# A nanobody against LptC

The target is the lipopolysaccharide export system protein LptC from Candidatus Nitrosacidococcus.

Target sequence: MDNFISTEIDEQGLPHHTLSGPRMVHYSENDVIDVTTPYIVFYQKDISPKWSAISERGLTKGNSDRIFLIGKVVIHQLDENGIEMDDMTIFTRNVRIELEKKYAETSQPTTMLSPSGRTDSVGARLYFNEDRVELISQVKGDYVSTGKP

Starting nanobody, numbered sequentially: QVQLVESGGGLVQAGGSLRLSCAASRRTSSIKSMAWFRQAPGKEREFVAKILDIADATTYGDSVKGRFTISRDKGKNTVYLQMDSLKPEDTAVYYCAAGLSYANYLPPKSFTYWGQGTQVTVSS

Backbone model:
């Protein structure tokens, strides 16, 4: 399937999340779904910011609530227009997504960019419905000067 | 603000090849995708090809799949469209576009920056 968009609707009839990509292959033998460069958007209630995740490859199964984002993974907070914010970005690898919970987890080296600078860790947990990122271990921050020019 | 400048258009015989280039005025991390669109006289602007900055993932319009190849110059904000096996139906003004999102948007309104266009004419 080429250029697909799948939208999951919540109990109030509003978007919960979307999954899209240029190509998807469903293997009926083992019910594996292989997605090329999957793009996931998590919608929030009220004014809370949306989040996006994109990876090189995605693997899931037909009835599964989990999708595995494989290879390079980039996670962004989205602005009001649905545009990825460069100063609210997470770079990592191999992320497990739990779609209904709007939750992501990785054990791999992770870099978080924020307006205050760069923070590196090994492992992260992301709670999208709380707009919260938990950096698990070996946390090291690189300060970015906030002084006015 | 990013300015996009296309080059490489021209006149070519059917069955021939042409390579378009699109150079961005500056490199910026906010650009997530680059795309080519085309517009023939009296027709709506048509999606041709898109490339993402992650894994150089590509998407093609059905009418050009297998004949056109979009690619990117590593380390530069320059995108190319290699057009092979050209047909008279490929005659159009070709536009470069840049998007600020990874979303799989194909309509022209989903792209923020646009070039001026370059004419490609394929004679029979």
């Amino acid at each position: 399937m080429d250029n697909f968009i799948s939208t999951e609707i919540d109990e109030q009839g509003l978007p919960h999340h979307t999954l899209s990509g240029p190509r998807m292959v469903h293997y009926s033998e083992n019910d594996v779904i292989d997605v090329t460069t999957p793009y996931i958007v998590f919608y929030q209630k009220d004014i809370s910011p949306k989040w996006s995740a994109i990876s090189e490859r995605g693997l899931t199964k037909g009835n599964s609530d989990r999708i595995f984002l494989i290879g390079k993974v980039v996670i962004h907070q989205l602005d009001e227009n649905g545009i990825e914010m460069d100063d609210m970005t997470i770079f990592t690898r191999n992320v497990r997504i739990e779609l209904e919970k709007k939750y992501a987890e990785t054990s791999q080296p992770t870099t978080m960019l924020s307006p205050s600078g760069r923070t590196d860790s090994v492992g992260a947990r992301l709670y999208f419905n709380e707009d919260r990122v938990e950096l698990i271990s070996q946390v090291k921050g690189d300060y970015v000067s906030t002084g006015k020019p | 603000q990013v300015q996009l400048v296309e080059s490489g258009g021209g006149l070519v015989q059917a069955g021939g090849s042409l390579r378009l280039s699109c150079a961005a005025s500056r490199r910026t991390s906010s650009i997530k995708s680059m795309a080519w669109f085309r517009q023939a006289p009296g027709k709506e602007r048509e999606f041709v090809a898109k490339i993402l900055d992650i894994a150089d993932a590509t998407t093609y319009g059905d009418s050009v799949k297998g004949r056109f190849t979009i690619s990117r110059d590593k380390g530069k904000n320059t995108v190319y469209l290699q057009m092979d096996s050209l047909k008279p139906e490929d005659t159009a003004v070709y536009y470069c576009a840049a998007g600020l999102s990874y979303a799989n948007y194909l309509p022209p309104k989903s792209f923020t920056y646009w070039g001026q266009g370059t004419q490609v004419t394929v004679s029979s």

All structures and binding outcomes here are computed predictions, not measurements.

## Trial 1: I54V/T59H/S101K

In the starting binder, our first reference, CDR2 residue I54 packs against target I54 and S55, T59 grazes target N3 and P22, and CDR3 residue S101 hydrogen-bonds to target E84. With I54V/T59H/S101K, the binder is predicted to bind far less strongly. No reliable pose emerges, and the swaps cannot be judged separately.

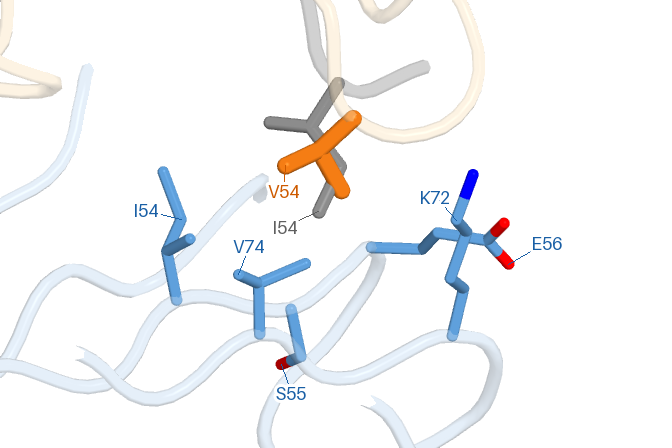
Binder I54V near target I54, S55 and V74, with the old side chain gray, the new one orange and target residues blue. Here and below, any dashes link polar atoms that lie close in one sampled model; only those that persist from model to model count as bonds in the text.

## Trial 2: Y102I

Binder Y102, in CDR3, lies against target Y39, I54 and E84, and makes a backbone hydrogen bond to E84. The modelled interaction suffers greatly with Y102I. The model finds no convincing placement, suggesting that a short, branched side chain cannot replace the broad ring.

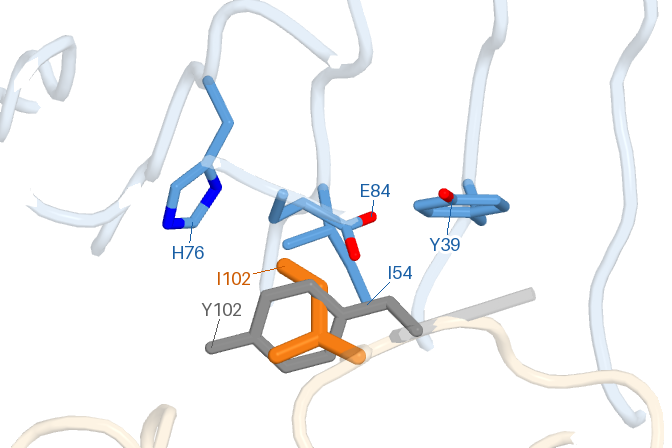
Binder Y102I with target Y39, I54, H76 and E84.

## Trial 3: A103V

Binder A103, also in CDR3, only brushes target Y39. The A103V variant is a worse predicted binder than the reference. Valine does pack against Y39, so the contacts alone do not explain the loss.

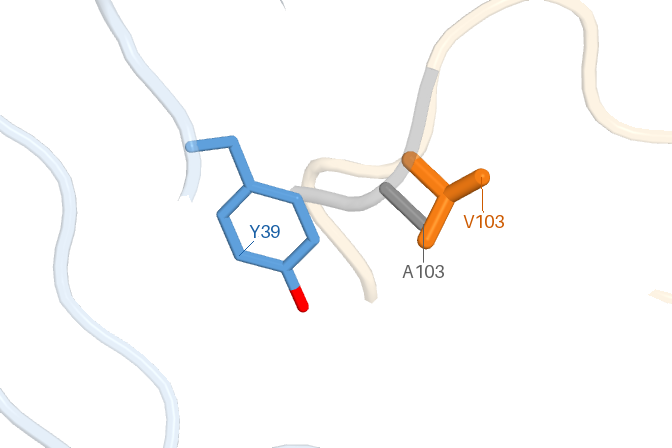
Binder A103V beside target Y39.

## Trial 4: A55S/T59N/Y102I

In CDR2, binder A55 rests on target E56 and T59 skims target N3 and P22, while binder Y102 covers target Y39, I54 and E84. Edited by A55S/T59N/Y102I, the binder is expected to bind much less strongly. Its pose is uncertain. Y102I alone did the same, so little can be learned about the other swaps.

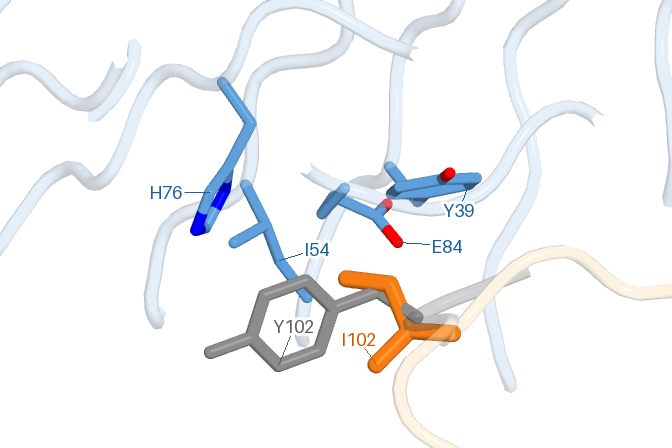
Binder Y102I among target Y39, I54, H76 and E84.

## Trial 5: A55F

The methyl group of binder A55 packs only on target E56. The predicted interaction benefits from A55F, and this variant becomes the reference. The ring spans target I54, S55, E56, K72 and V74, although binder I54 loses touch with target S55. It probably helps by covering nonpolar strand surface that alanine cannot reach.

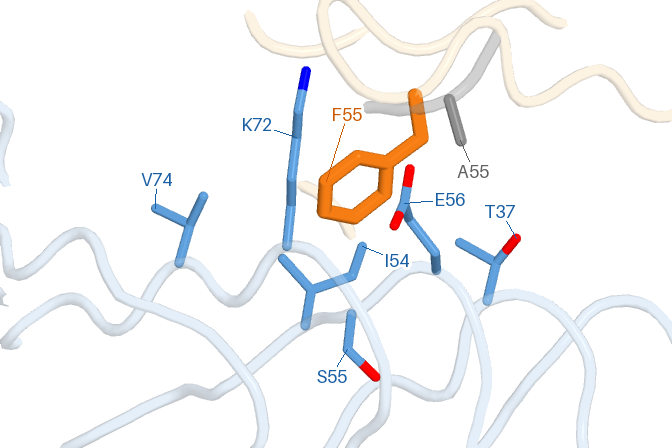
Binder A55F with target I54, S55, E56, K72 and V74.

## Trial 6: Y105F

Binder Y105, in CDR3, has no lasting contact with the target. The Y105F variant is about as good a predicted binder as the reference, which is retained. F105 meets target I5 while binder N104 leaves target P22, changes that may offset each other.

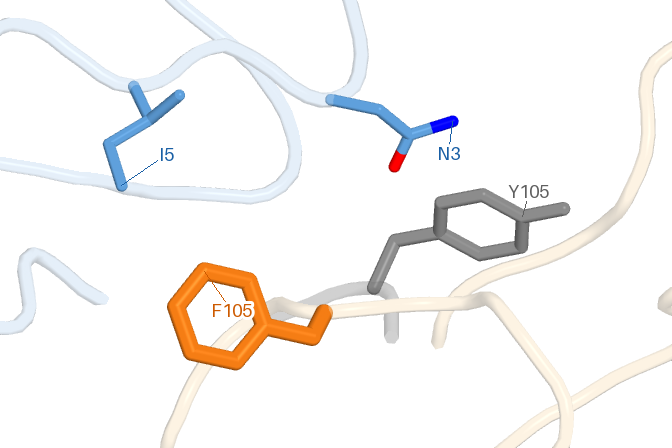
Binder Y105F near target N3 and I5.

## Trial 7: S29F/I54Y

Binder S29, in CDR1, hydrogen-bonds to target D86, and binder I54 touches target I54. With S29F/I54Y, the binder is predicted to bind more strongly, and both swaps carry forward.

F29 leans on target D86. Y54 packs against target K72, V74 and F91 and makes a backbone hydrogen bond to K72. This wider coverage may outweigh losing the salt bridge from binder K65 to target D2 and the packing of binder Y102 on target E84, but neither swap is isolated.

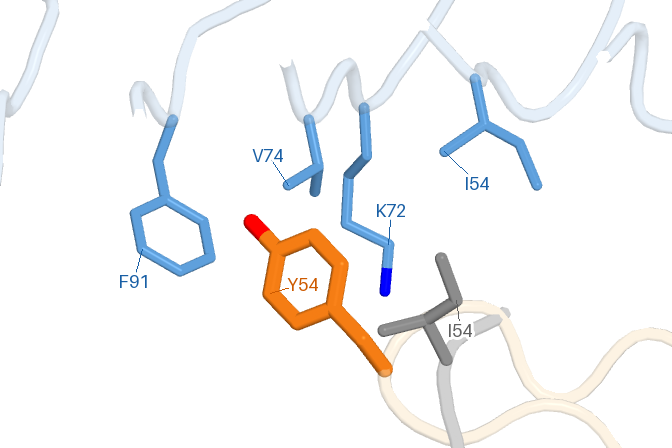
Binder I54Y with target I54, K72, V74 and F91.

## Trial 8: Y54F/Y102I/L106I

Binder Y54 engages target K72, V74 and F91, Y102 now lies on target Y39, I54 and H76, and CDR3 residue L106 grazes target N3. The computed interaction suffers badly with Y54F/Y102I/L106I.

F54 shifts from target K72 to H76, while I102 trades H76 for E84. I106 gains packing and a backbone hydrogen bond with target N3, and binder N104 bonds to target T37. Y102I is a likely contributor, given its effect alone.

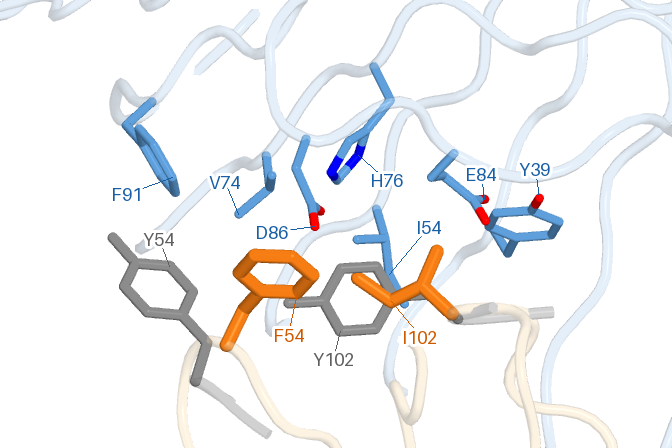
Binder Y102I and Y54F with target Y39, I54, V74, H76, E84 and F91.

## Trial 9: F55Y/Y102R

Binder F55 covers target I54, S55, E56, K72 and V74, and binder Y102 contacts target Y39, I54 and H76. The F55Y/Y102R variant is a far worse predicted binder than the reference. No dependable pose is found. Both swaps add polarity at packing sites, and either could be responsible.

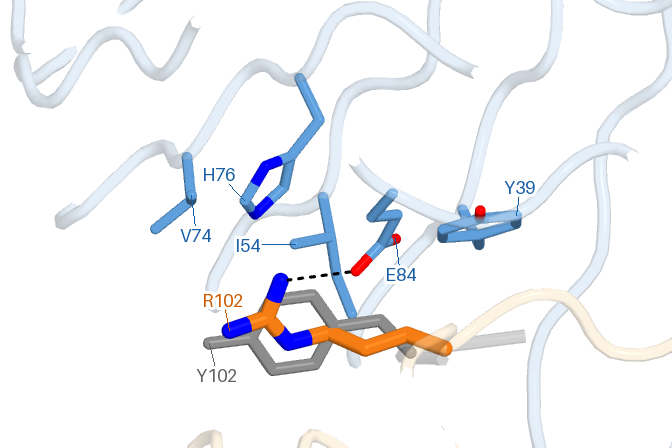
Binder Y102R near target Y39, I54, H76 and E84.

## Trial 10: A57T

Binder A57, in CDR2, now makes only glancing contact with target T37. Edited by A57T, the binder is expected to bind more strongly, giving a new reference. Threonine both packs against T37 and hydrogen-bonds to it, and the salt bridge from binder K65 to target D2 returns. Its paired methyl and hydroxyl groups seem to suit this small, partly polar neighbor.

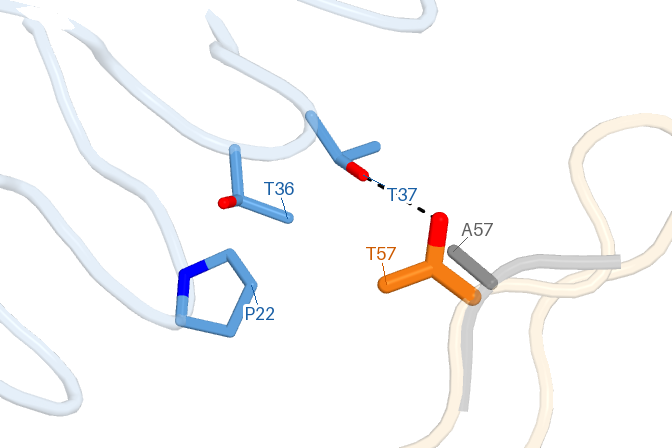
Binder A57T with target P22, T36 and T37.

## Trial 11: F55W/L100K

Binder F55 sits across target I54, S55, E56, K72 and V74, while CDR3 residue L100 skims target I83 and E84. The modelled interaction suffers with F55W/L100K. W55 keeps most of the packing and hydrogen-bonds to the backbone of target K72, and K100 stays marginal. Binder N104 loses target N3 and P22, so the larger ring may shift the fit, though it is not tested alone.

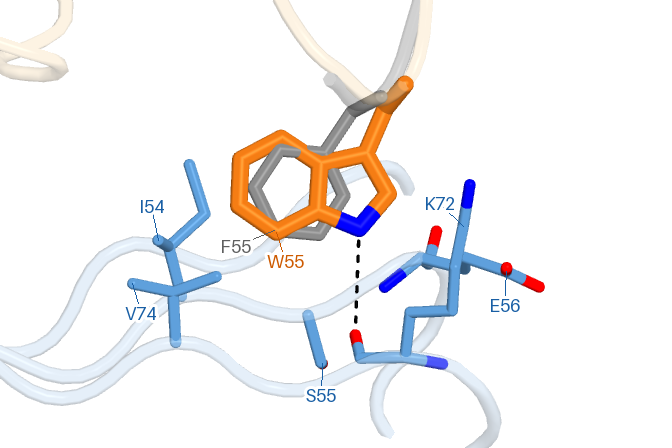
Binder F55W with target I54, S55, E56, K72 and V74.

## Trial 12: Y54F/T57S/Y105F

Binder Y54 holds target K72, V74 and F91, T57 bonds to target T37, and Y105 brushes target I5. The Y54F/T57S/Y105F variant is a much worse predicted binder than the reference.

F54 preserves the tyrosine's contacts, but S57 scarcely reaches target T37, F105 has no steady partner, and binder S30 loses its backbone bond to target D86. Y105F was neutral earlier, so suspicion falls on the other two swaps.

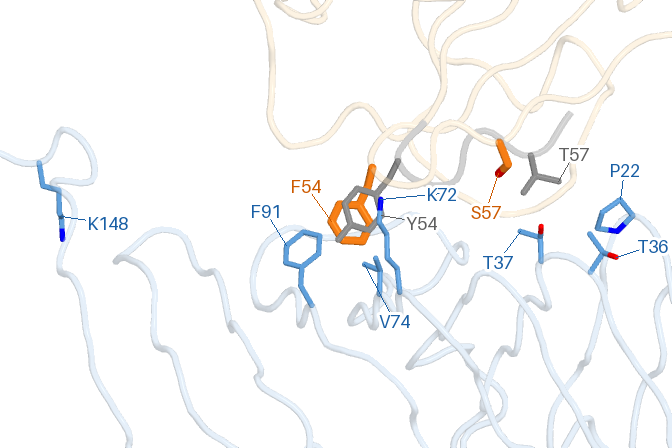
Binder Y54F and T57S with target T37, K72, V74 and F91.

## Trial 13: F29R/S101T/S110Y

Binder F29 rests on target D86, S101 hydrogen-bonds to target E84, and CDR3 residue S110 has no stable target contact. With F29R/S101T/S110Y, the binder is predicted to bind more strongly, and all three swaps enter the reference.

R29 packs on D86 and bonds to its backbone. T101 keeps the E84 bond and adds packing on target I83, plausibly through its methyl group. Y110 still lacks a steady partner. The gain cannot be assigned to one swap.

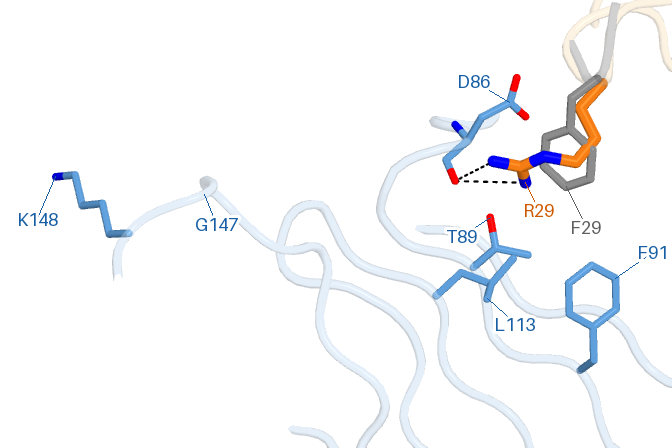
Binder F29R near target D86, T89, F91 and L113.

## Trial 14: F55M

Binder F55 presents a flat ring to target I54, S55, E56, K72 and V74. The predicted interaction suffers with F55M. Methionine keeps those partners and adds target V73, while binder K32 and Y102 gain target H76 and V74, respectively. These contacts do not explain the loss, but a flexible chain may cost more to immobilize than a ring.

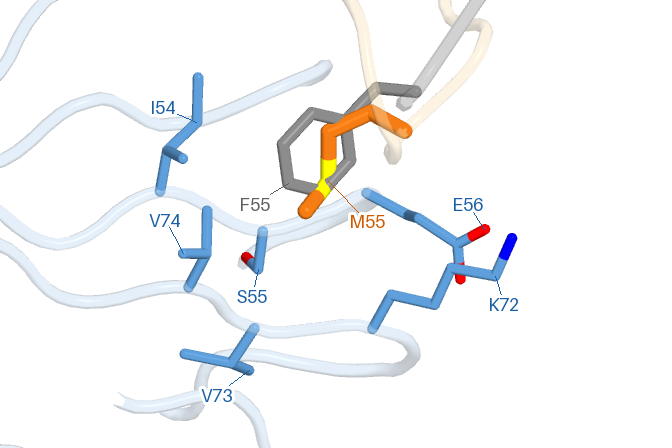
Binder F55M with target I54, E56, K72, V73 and V74.

## Trial 15: A103V

In the current reference, binder A103 packs against target Y39. The A103V variant is again a worse predicted binder. Valine keeps that contact, but neighboring binder Y102 loses target H76. Together with trial 3, this suggests little tolerance for a branched side chain here.

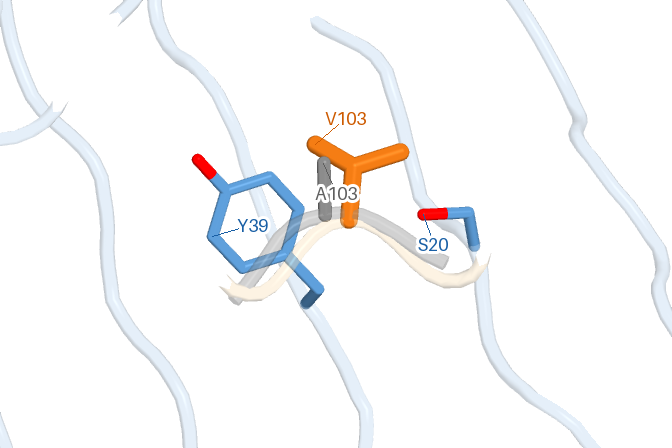
Binder A103V with target S20 and Y39.

## Trial 16: R29S

Binder R29 packs on target D86 and bonds to its backbone. Edited by R29S, the binder is expected to bind about as strongly, and the reference keeps R29. Serine also hydrogen-bonds to D86, so arginine's length and charge appear dispensable.

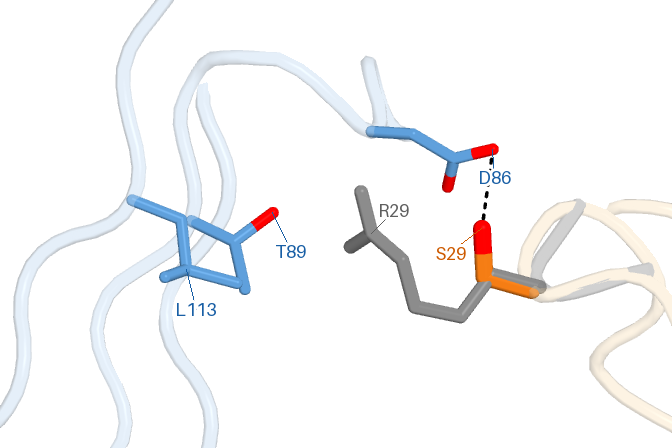
Binder R29S near target D86, T89 and L113.

## Trial 17: K32P/F55I

Binder K32, in CDR1, forms a salt bridge with target D86, and binder F55 spans target I54, S55, E56, K72 and V74. The computed interaction suffers severely with K32P/F55I.

P32 has no steady contact, and I55 retains only target I54 and K72. Binder R29, T101 and N104 form new hydrogen bonds, but the bonds from binder R29, T57 and K65 to target D86, T37 and D2, respectively, disappear. Losing both a charge pair and broad packing probably unsettles the interface.

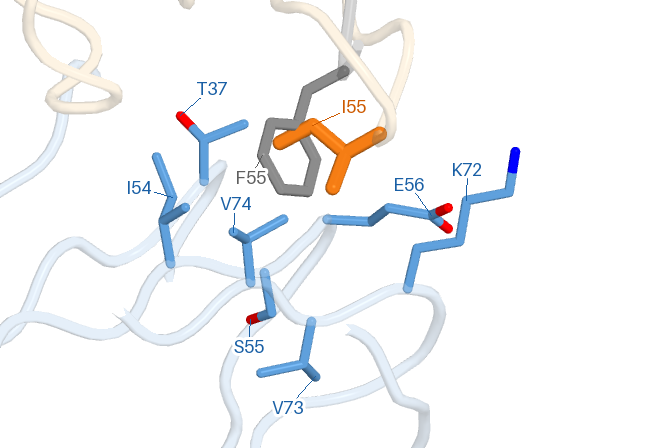
Binder F55I with target I54, S55, E56, K72 and V74.

## Trial 18: K32R/T101H

Binder K32 pairs with target D86, while binder T101 packs on target I83 and bonds to E84. The K32R/T101H variant is a worse predicted binder than the reference.

R32 keeps the salt bridge and adds hydrogen bonds to target H76 and the E84 backbone. H101, however, only grazes E84, and binder R29 leaves D86 as binder S30 gains a bond there. Losing the threonine's contacts may be the cost, though the swaps are not separated.

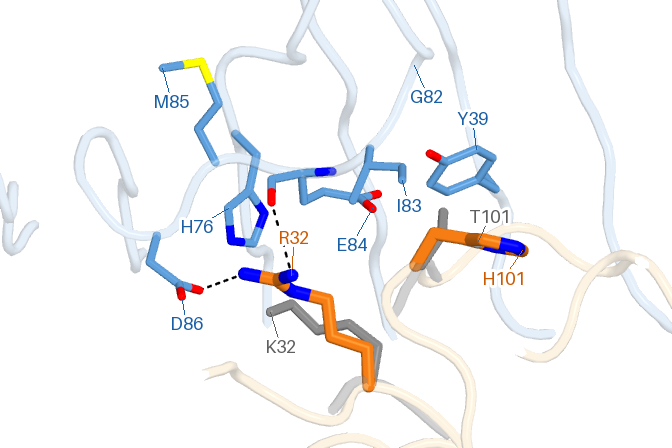
Binder K32R and T101H with target H76, I83, E84 and D86.

## What the target wants from a binder

The best design comes from trial 13 and differs from the start by S29R/I54Y/A55F/A57T/S101T/S110Y. It is predicted to bind far more strongly, with a confidently modelled interface.

Final sequence: QVQLVESGGGLVQAGGSLRLSCAASRRTRSIKSMAWFRQAPGKEREFVAKILDYFDTTTYGDSVKGRFTISRDKGKNTVYLQMDSLKPEDTAVYYCAAGLTYANYLPPKYFTYWGQGTQVTVSS

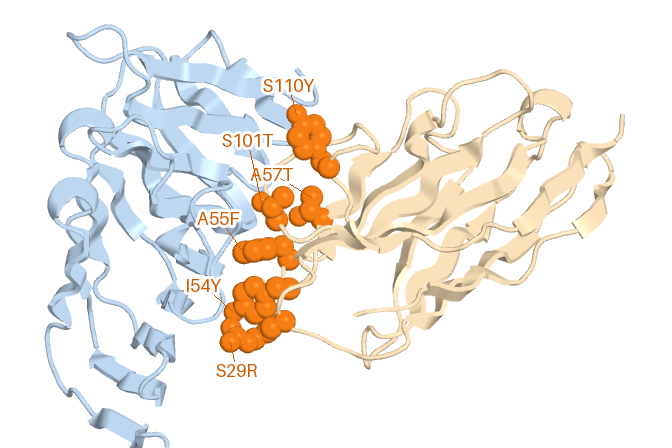
The final complex, with the target pale blue, the binder pale orange and side chains changed from the start as orange spheres.

The predictions favor aromatic rings over the target's strands: binder Y54 on target K72, V74 and F91, binder F55 on target I54, S55, E56, K72 and V74, and binder Y102 on target Y39, I54 and H76. Single swaps support F55 and Y102, while Y54 is judged only in combinations.

Around these rings, they favor polar partners. Binder T57 packs and bonds with target T37, and binder T101 with target I83 and E84. Target D86 takes a salt bridge from binder K32 and hydrogen bonds from binder S30 and position 29, where serine does about as well as arginine. Binder K65 pairs with target D2, and binder N104 bonds to target N3 and G21.

The predictions disfavor isoleucine at binder position 102, methionine at 55 and valine in place of the small A103. Other replacements of K32, Y54, F55, T57, T101 and Y102 fare poorly in combination and warrant caution. Extra contacts alone are an unreliable guide, since several variants gain them and are still predicted to bind less strongly.